# Tuning a nanobody against a DUF1018 protein

The target, a DUF1018 domain-containing protein from Alphaproteobacteria: MGLDDDDYRCMLRDRYGVQSAKDLNPEDVRDLLAHCAKVGALSSGKGWQGRPQPSEDRKPMINKIIKLSDLLGRLGEGKTFLRYADGIAKAMFFRGEENVEIFVEHLTSSQLHKVVTALIVQCKREKVQGFIE

The starting nanobody (VHH): QVQLAESGGGLVQAGGSLRLSCAASGRTDGLGDMGWFRQAPGKERDFVAGIGRNGRSTYYADSVKGRFTITRDNYKNTLYLQMDSLKPEDTAVYYCKGLYEDERYGLDVYVWGQGTLVTVSS

Here is the predicted structure of the unmutated complex.
């Protein structure tokens, strides 16, 4: 679990209405386990109002995407922060699916590598200096 | 793989009520948490309310707390938004959004409906 004890207890109360996991029915236990695997996506409503949080193992690639987007002059502010990179991911994985929204923070490591590669190719096209392949 | 379709929008006077529905069809077993968003003219799409997969966890934007209620019926694969004490500032296109586990790529994505217009007159 990625939550401390107070956050965990608060999440149990908010999400399931219980004080302890031992009071969950079997369906809620399965949901709890799925929720914990997606740490930060849905806790306390934060996943509804902003960008999802990547897992620790994917943060280095997310940080590289941020830097490459910035070097290209396509790093947004606020709600548009990684919108350019999100568009690349959508074009790669969900082209033509207008009702689907992709955040790069949701991608697997293999998929993130493909987005990073596309950004590097774009940096070479635009003759941008200072990136690391 | 999954489609979301909103209904129940319309014109209502301030102080009135509406109930929005969002019907999910297709491969709904991959559909997890769901929510409502709205976009007022000239503004960005904003969060209204969210609900967990099992229907027990709910979250609301401050501007709608106490007036709106989100529920879901997982047997009918339908998300609801009961909107009471409506104000002119609630005028917007309301969108249904779902978190969907996409088996093609092994990732979670957001799926959106097409929206339903709610107009609240003074």
């Amino acid at each position: 679990m990625g939550l401390d004890d107070d956050d965990y207890r608060c999440m149990l109360r908010d999400r399931y209405g219980v004080q302890s996991a031992k009071d969950l029915n079997p369906e809620d236990v399965r949901d709890l386990l799925a929720h914990c695997a997606k740490v930060g996506a849905l806790s306390s409503g934060k996943g509804w109002q902003g960008r999802p949080q990547p897992s620790e193992d994917r943060k280095p690639m997310i940080n590289k995407i941020i830097k490459l987007s910035d070097l290209l002059g396509r790093l947004g502010e606020g709600k548009t922060f990684l919108r350019y990179a999100d568009g690349i991911a959508k074009a790669m994985f969900f082209r033509g699916e207008e009702n689907v929204e992709i955040f790069v923070e949701h991608l697997t490591s293999s998929q993130l590598h493909k987005v990073v590669t596309a950004l590097i190719v774009q940096c070479k096209r635009e003759k941008v200096q200072g990136f690391i392949e | 793989q999954v489609q979301l379709a909103e209904s129940g929008g319309g014109l209502v006077q301030a102080g009135g009520s509406l109930r929005l529905s969002c019907a999910a069809s297709g491969r709904t077993d991959g559909l997890g948490d769901m929510g409502w968003f709205r976009q007022a003219p000239g503004k960005e799409r904003d969060f209204v309310a969210g609900i967990g997969r099992n229907g027990r966890s709910t979250y609301y934007a401050d501007s709608v707390k106490g007036r709106f209620t989100i529920t879901r019926d997982n047997y009918k694969n339908t998300l609801y938004l009961q909107m009471d004490s409506l104000k002119p500032e609630d005028t917007a296109v309301y969108y249904c959004k779902g978190l969907y586990e996409d088996e093609r790529y092994g990732l979670d994505v957001y799926v959106w409906g097409q929206g339903t217009l709610v107009t609240v007159s003074s």

The binder's CDR3 initially lies across target Phe94, Val100, Phe103 and His106, while its framework, CDR1 and CDR2 surround target Trp48. Numbering is sequential along each chain, not an antibody scheme. All structures and outcomes here are computed, and none has been tested experimentally.

Each design mutates the reference, the best binder so far. Mutated residues belong to the binder, and the partners they touch belong to the target.

## L107P

Binder Leu107, in CDR3, rests against target Phe94, Leu107 and Gln111. What happens with a rigid proline here?

Prediction: The modelled interface deteriorates, and the reference stays. The binder cannot be placed reliably; perhaps this version of the loop accommodates proline's restricted backbone poorly.

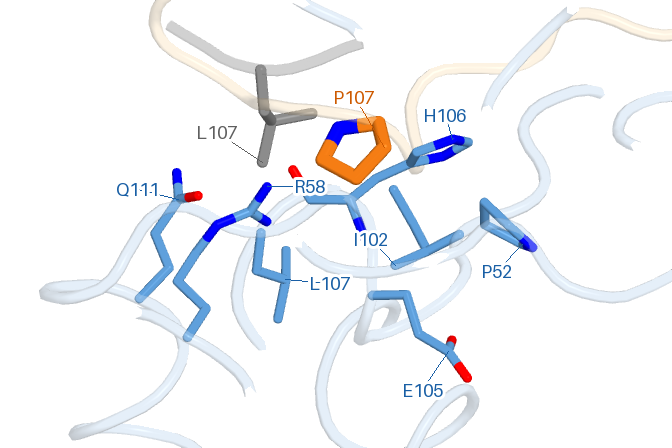
L107P overlaid on the earlier pose near target Ile102, Leu107 and Gln111, with the old side chain gray, the new orange and target residues blue. Throughout, dashed lines are the polar contacts of just the one model drawn; a bond that most other predictions lack is treated as absent in the text.

## G50R/Y105I

Gly50 in CDR2 grazes Trp48. Tyr105 in CDR3 lies against Phe93 and Phe94 and hydrogen-bonds to Phe93 and Gln111. How do arginine and isoleucine fare?

Prediction: The design comes out about level and is not kept. Its pose is uncertain, so contacts offer no explanation.

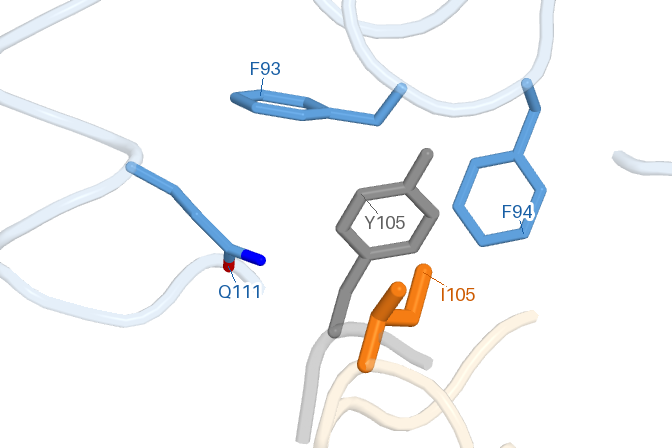
Y105I overlaid on the earlier pose, with target Phe93, Phe94 and Gln111.

## L99F/Y105S

Leu99 in CDR3 touches Leu42, and Tyr105 still meets Phe93, Phe94 and Gln111. What follows from enlarging one and shrinking the other?

Prediction: The modelled interface improves, making this the reference. Phe99 leans on Lys38, while Ser105 retains only its backbone hydrogen bond to Gln111. Binder Glu44 gains a salt bridge to target Lys79, and binder Arg104 loses its bridge to Glu97. The tyrosine ring seems dispensable, though neither mutation can be credited alone.

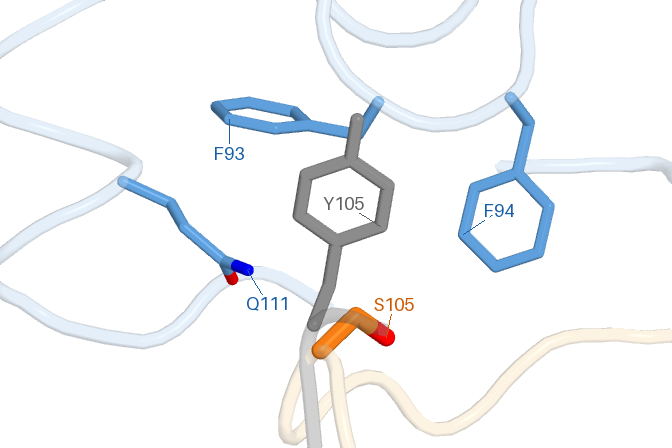
Y105S with target Phe93, Phe94 and Gln111.

## M34T/G106D

Met34 in CDR1 brushes Trp48, and Gly106 in CDR3 brushes Thr108. Can these positions take polar side chains?

Prediction: The design falls far behind, without a dependable pose. Met34 usually supports a nanobody's core and glycine permits tight turns, so either mutation might disturb the binder's shape.

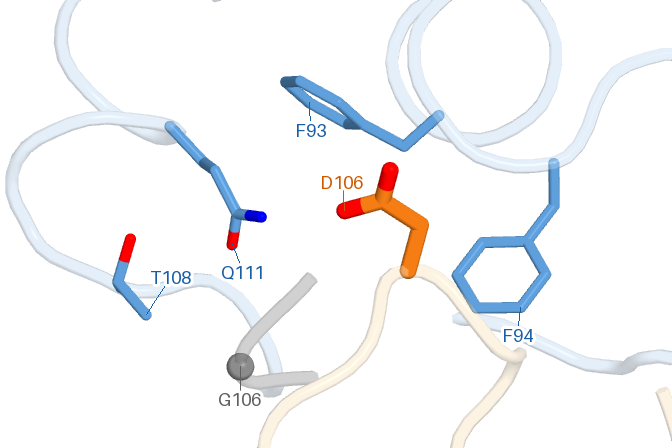
G106D overlaid on the earlier pose, with target Phe94, Thr108 and Gln111.

## S57H/Y59N

In CDR2, Ser57 lightly contacts Leu3 and Asp7, while Tyr59 covers Leu42, Ser43 and Trp48. What do histidine and asparagine bring?

Prediction: The modelled interface deteriorates, and placement becomes uncertain. Asparagine may be too small and polar to replace the ring's packing in this reference.

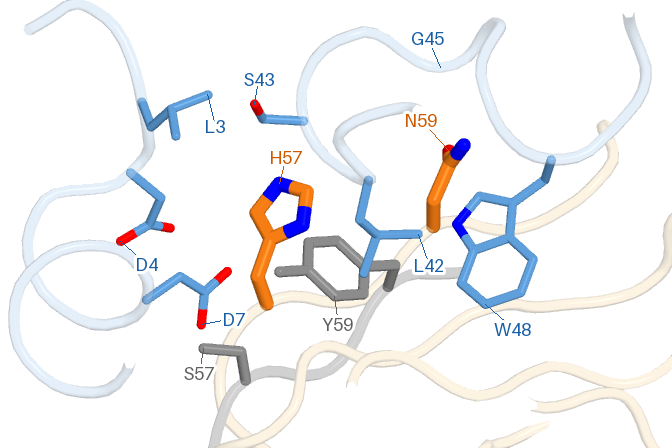
S57H/Y59N with target Leu3, Asp7, Leu42 and Trp48.

## S105F/D108F

In CDR3, Ser105 and Asp108 make backbone hydrogen bonds to Gln111 and His106, respectively. Do two phenylalanines make a difference?

Prediction: The modelled interface holds level, so the reference stands. Phe108 reaches Ala34 and Ala37, but Phe105 finds no lasting partner and binder Tyr59 leaves Trp48. Gains and losses may cancel.

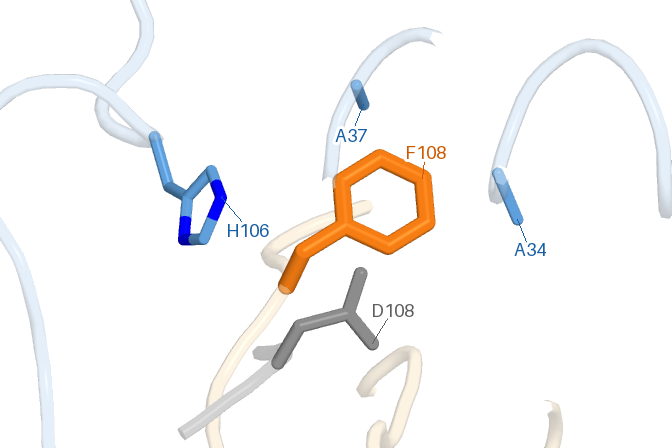
D108F with target Ala34, Ala37 and His106.

## G50R/V109N

Gly50 sits at the edge of Trp48, and Val109 in CDR3 nestles among Phe94, Val100 and Ile102. How does a more polar pair behave?

Prediction: The modelled interface deteriorates sharply, leaving no trustworthy pose. Since G50R appeared earlier in a level design, suspicion falls on Asn109, whose amide would face a hydrophobic patch.

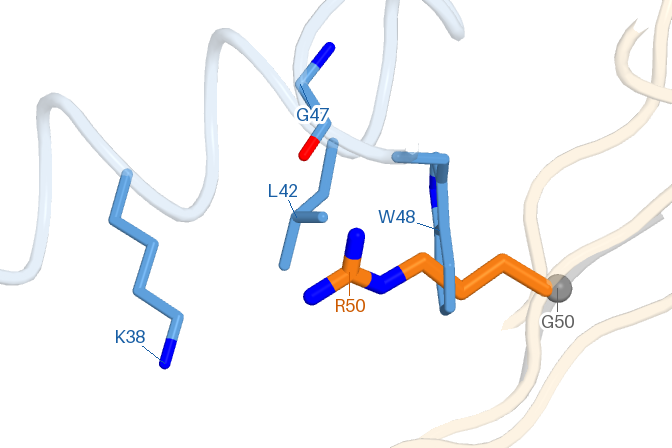
G50R overlaid on the earlier pose, with target Lys38, Leu42 and Trp48.

## K97Y/Y110R

In CDR3, Lys97 hydrogen-bonds to the Trp48 backbone. Tyr110 lies against Glu101, Phe103 and His106 and hydrogen-bonds to the backbones of target Gly50 and Glu101. Can ring and positive charge trade places?

Prediction: This design comes out far behind, with its pose unresolved. Losing Tyr110's broad aromatic contact is a plausible cause, although losing Lys97 may also matter.

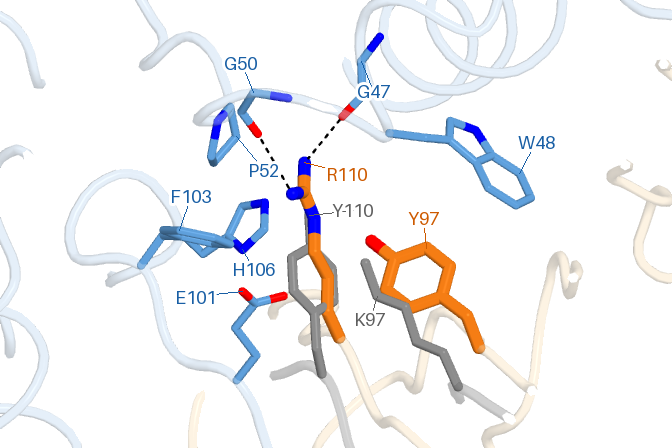
K97Y/Y110R with target Trp48, Glu101, Phe103 and His106.

## Y59S/D108T

Tyr59 covers Leu42, Ser43 and Trp48, and Asp108 bonds through its backbone to His106. What about small hydroxyl side chains at both?

Prediction: The design comes out behind and cannot be positioned with confidence. As with Y59N, removing a ring that is engaged with the target may be the cost.

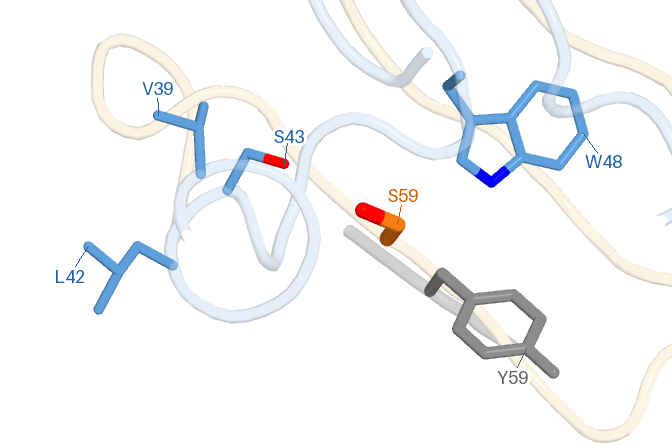
Y59S with target Leu42, Ser43 and Trp48.

## D102W/D108Y

Asp102 in CDR3 touches Phe94, while Asp108 has its backbone bond to His106. What happens when both acids become aromatic?

Prediction: The design comes out ahead and becomes the reference. Trp102 spreads across Phe94, Glu97 and Val100, and Tyr108 meets Ala34 and Ala37. Binder Phe99 gains His106, while binder Tyr59 leaves Trp48. Rings probably cover these largely nonpolar surfaces better than carboxylates, but their separate contributions are unknown.

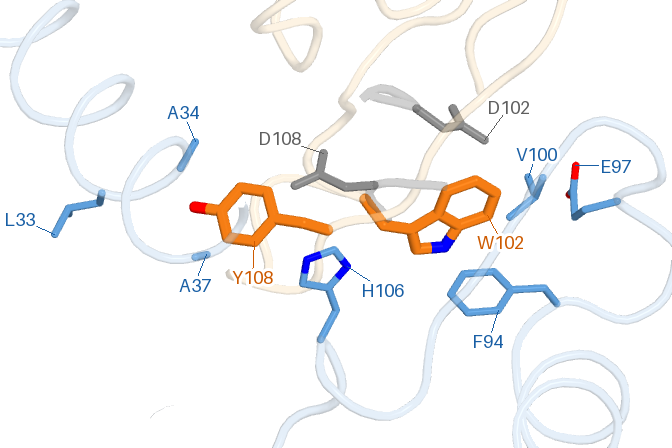
D102W/D108Y with target Ala34, Ala37, Phe94, Glu97 and Val100.

## R56Y/S57N

In CDR2, Arg56 now lies along Asp14 to Gly17, and Ser57 hydrogen-bonds to the Asp14 backbone. How do tyrosine and asparagine compare?

Prediction: Little changes overall, and the reference remains. Tyr56 has no consistent contact, whereas Asn57 bonds to the backbones of Asp14 and Arg15, possibly compensating.

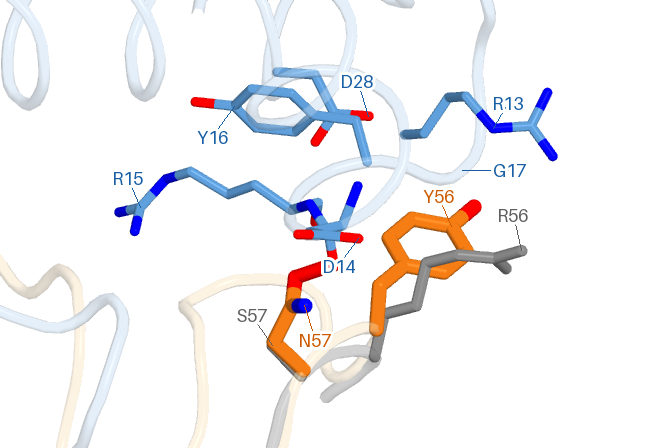
R56Y/S57N with target Asp14, Arg15, Tyr16 and Gly17.

## R56V/E101W

Arg56 runs along Asp14 to Gly17, and binder Glu101 in CDR3 just reaches Arg30. What comes of making both hydrophobic?

Prediction: The design ties with the reference and is set aside. Val56 loses steady contact, Trp101 rests on Arg30, and binder Tyr59 regains Leu42 and Trp48. The changes appear to trade one contact for another.

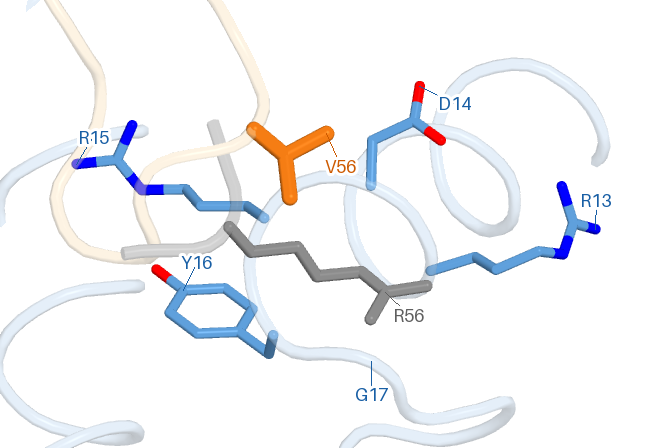
R56V with target Asp14, Arg15, Tyr16 and Gly17.

## D33V/V109M

Asp33 in CDR1 forms salt bridges with Arg15 and Lys38 and touches Trp48, though it lies near the like-charged Asp31. Val109 contacts Phe94 and Val100. How do valine and methionine fit?

Prediction: The modelled interface deteriorates greatly, and no reliable pose emerges. Valine cannot form the salt bridges, and methionine may be too long for its spot. Either could be responsible.

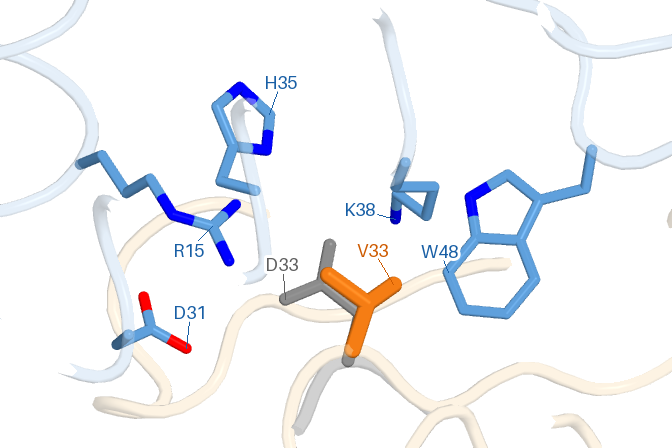
D33V overlaid on the earlier pose, with target Arg15, Asp31, Lys38 and Trp48.

## R56K/Y59G

Arg56 lines Asp14 to Gly17, while Tyr59 has no stable partner in this reference. What do lysine and glycine do?

Prediction: The modelled interface is essentially unchanged, and neither mutation is kept. Lys56 only skims Arg15 and Tyr16, and Gly59 makes no steady contact. Tyr59 seems expendable when it is already disengaged.

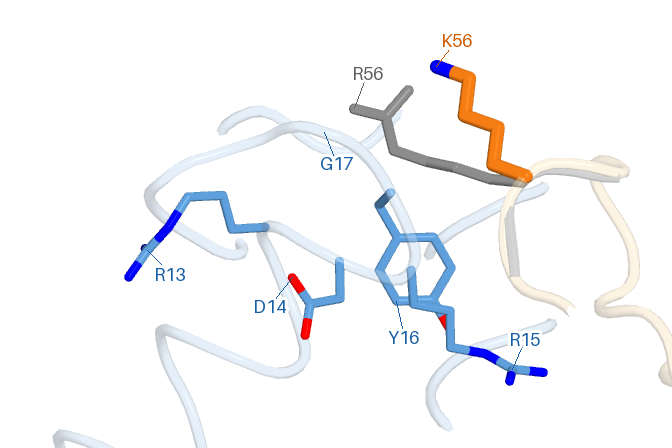
R56K with target Asp14, Arg15 and Tyr16.

## G52Q/F99E

Gly52 in CDR2 grazes Arg15, and Phe99 touches Ala34, Lys38 and His106. Does a glutamine and glutamate pair shift the balance?

Prediction: The design comes out even, so the reference holds. Gln52 finds no regular partner, and Glu99 sits against Trp48. Position 99 apparently accepts quite different chemistry.

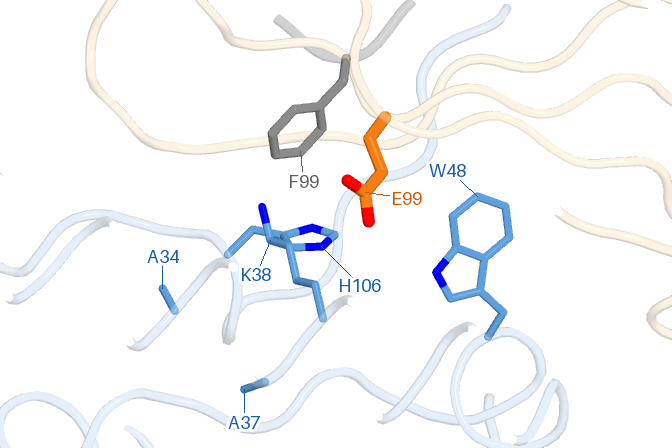
F99E with target Ala34, Lys38, Trp48 and His106.

## L107P

Binder Leu107 touches target Phe94 and Leu107, in a loop now carrying Phe99, Trp102, Ser105 and Tyr108. How does proline fare in this setting?

Prediction: The modelled interface improves greatly, giving a new reference. Pro107 keeps both partners and adds Gln111. The pose shifts: binder Asn54 reaches Asp7, Tyr59 meets Gly45, and binder Glu101 forms a salt bridge with Arg15. The same mutation set the starting design back, so proline may stabilize a shape that suits only the remodelled loop.

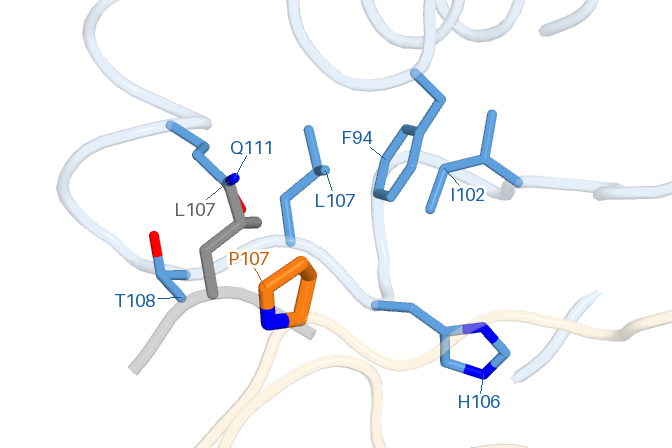
L107P with target Phe94, His106, Leu107 and Gln111.

## The resulting design

The best design carries L99F/D102W/Y105S/L107P/D108Y, all in CDR3. It comes out far ahead of the start in the prediction, with a confidently modelled interface.

Its sequence: QVQLAESGGGLVQAGGSLRLSCAASGRTDGLGDMGWFRQAPGKERDFVAGIGRNGRSTYYADSVKGRFTITRDNYKNTLYLQMDSLKPEDTAVYYCKGFYEWERSGPYVYVWGQGTLVTVSS

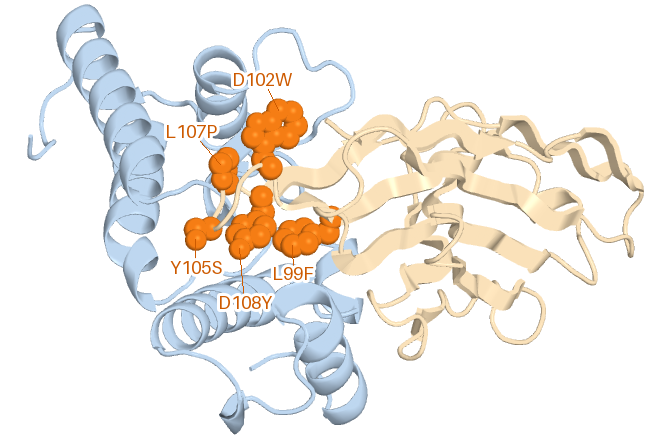
The whole final complex, with the target pale blue, the binder pale orange and side chains that differ from the start as orange spheres.

## What this target wants

The predictions favor a CDR3 that covers the hydrophobic surface around target Phe94 and Val100, using a large aromatic at binder position 102, a compact valine at 109 and, in the remodelled loop, proline at 107. Binder Tyr108 and Tyr110 flank target His106, while binder Phe37, Phe47 and Tyr110 gather around target Trp48.

Polar contacts complete the modelled interface. Binder Tyr108, Tyr110 and Trp112 pair backbone to backbone with target His106, Glu101 and Asn99, respectively. Binder Lys97 forms a salt bridge with target Glu101, and binder Arg104 with target Asp28 and Asp31.

Binder positions 56, 99 and 105 appear more forgiving. The predictions argue against replacing Val109, shrinking Tyr59 while it engages the target, or disturbing Asp33, Met34, Lys97, Gly106 and Tyr110, although all these warnings come from paired mutations. They also favor retesting a rejected mutation once its neighbors have changed.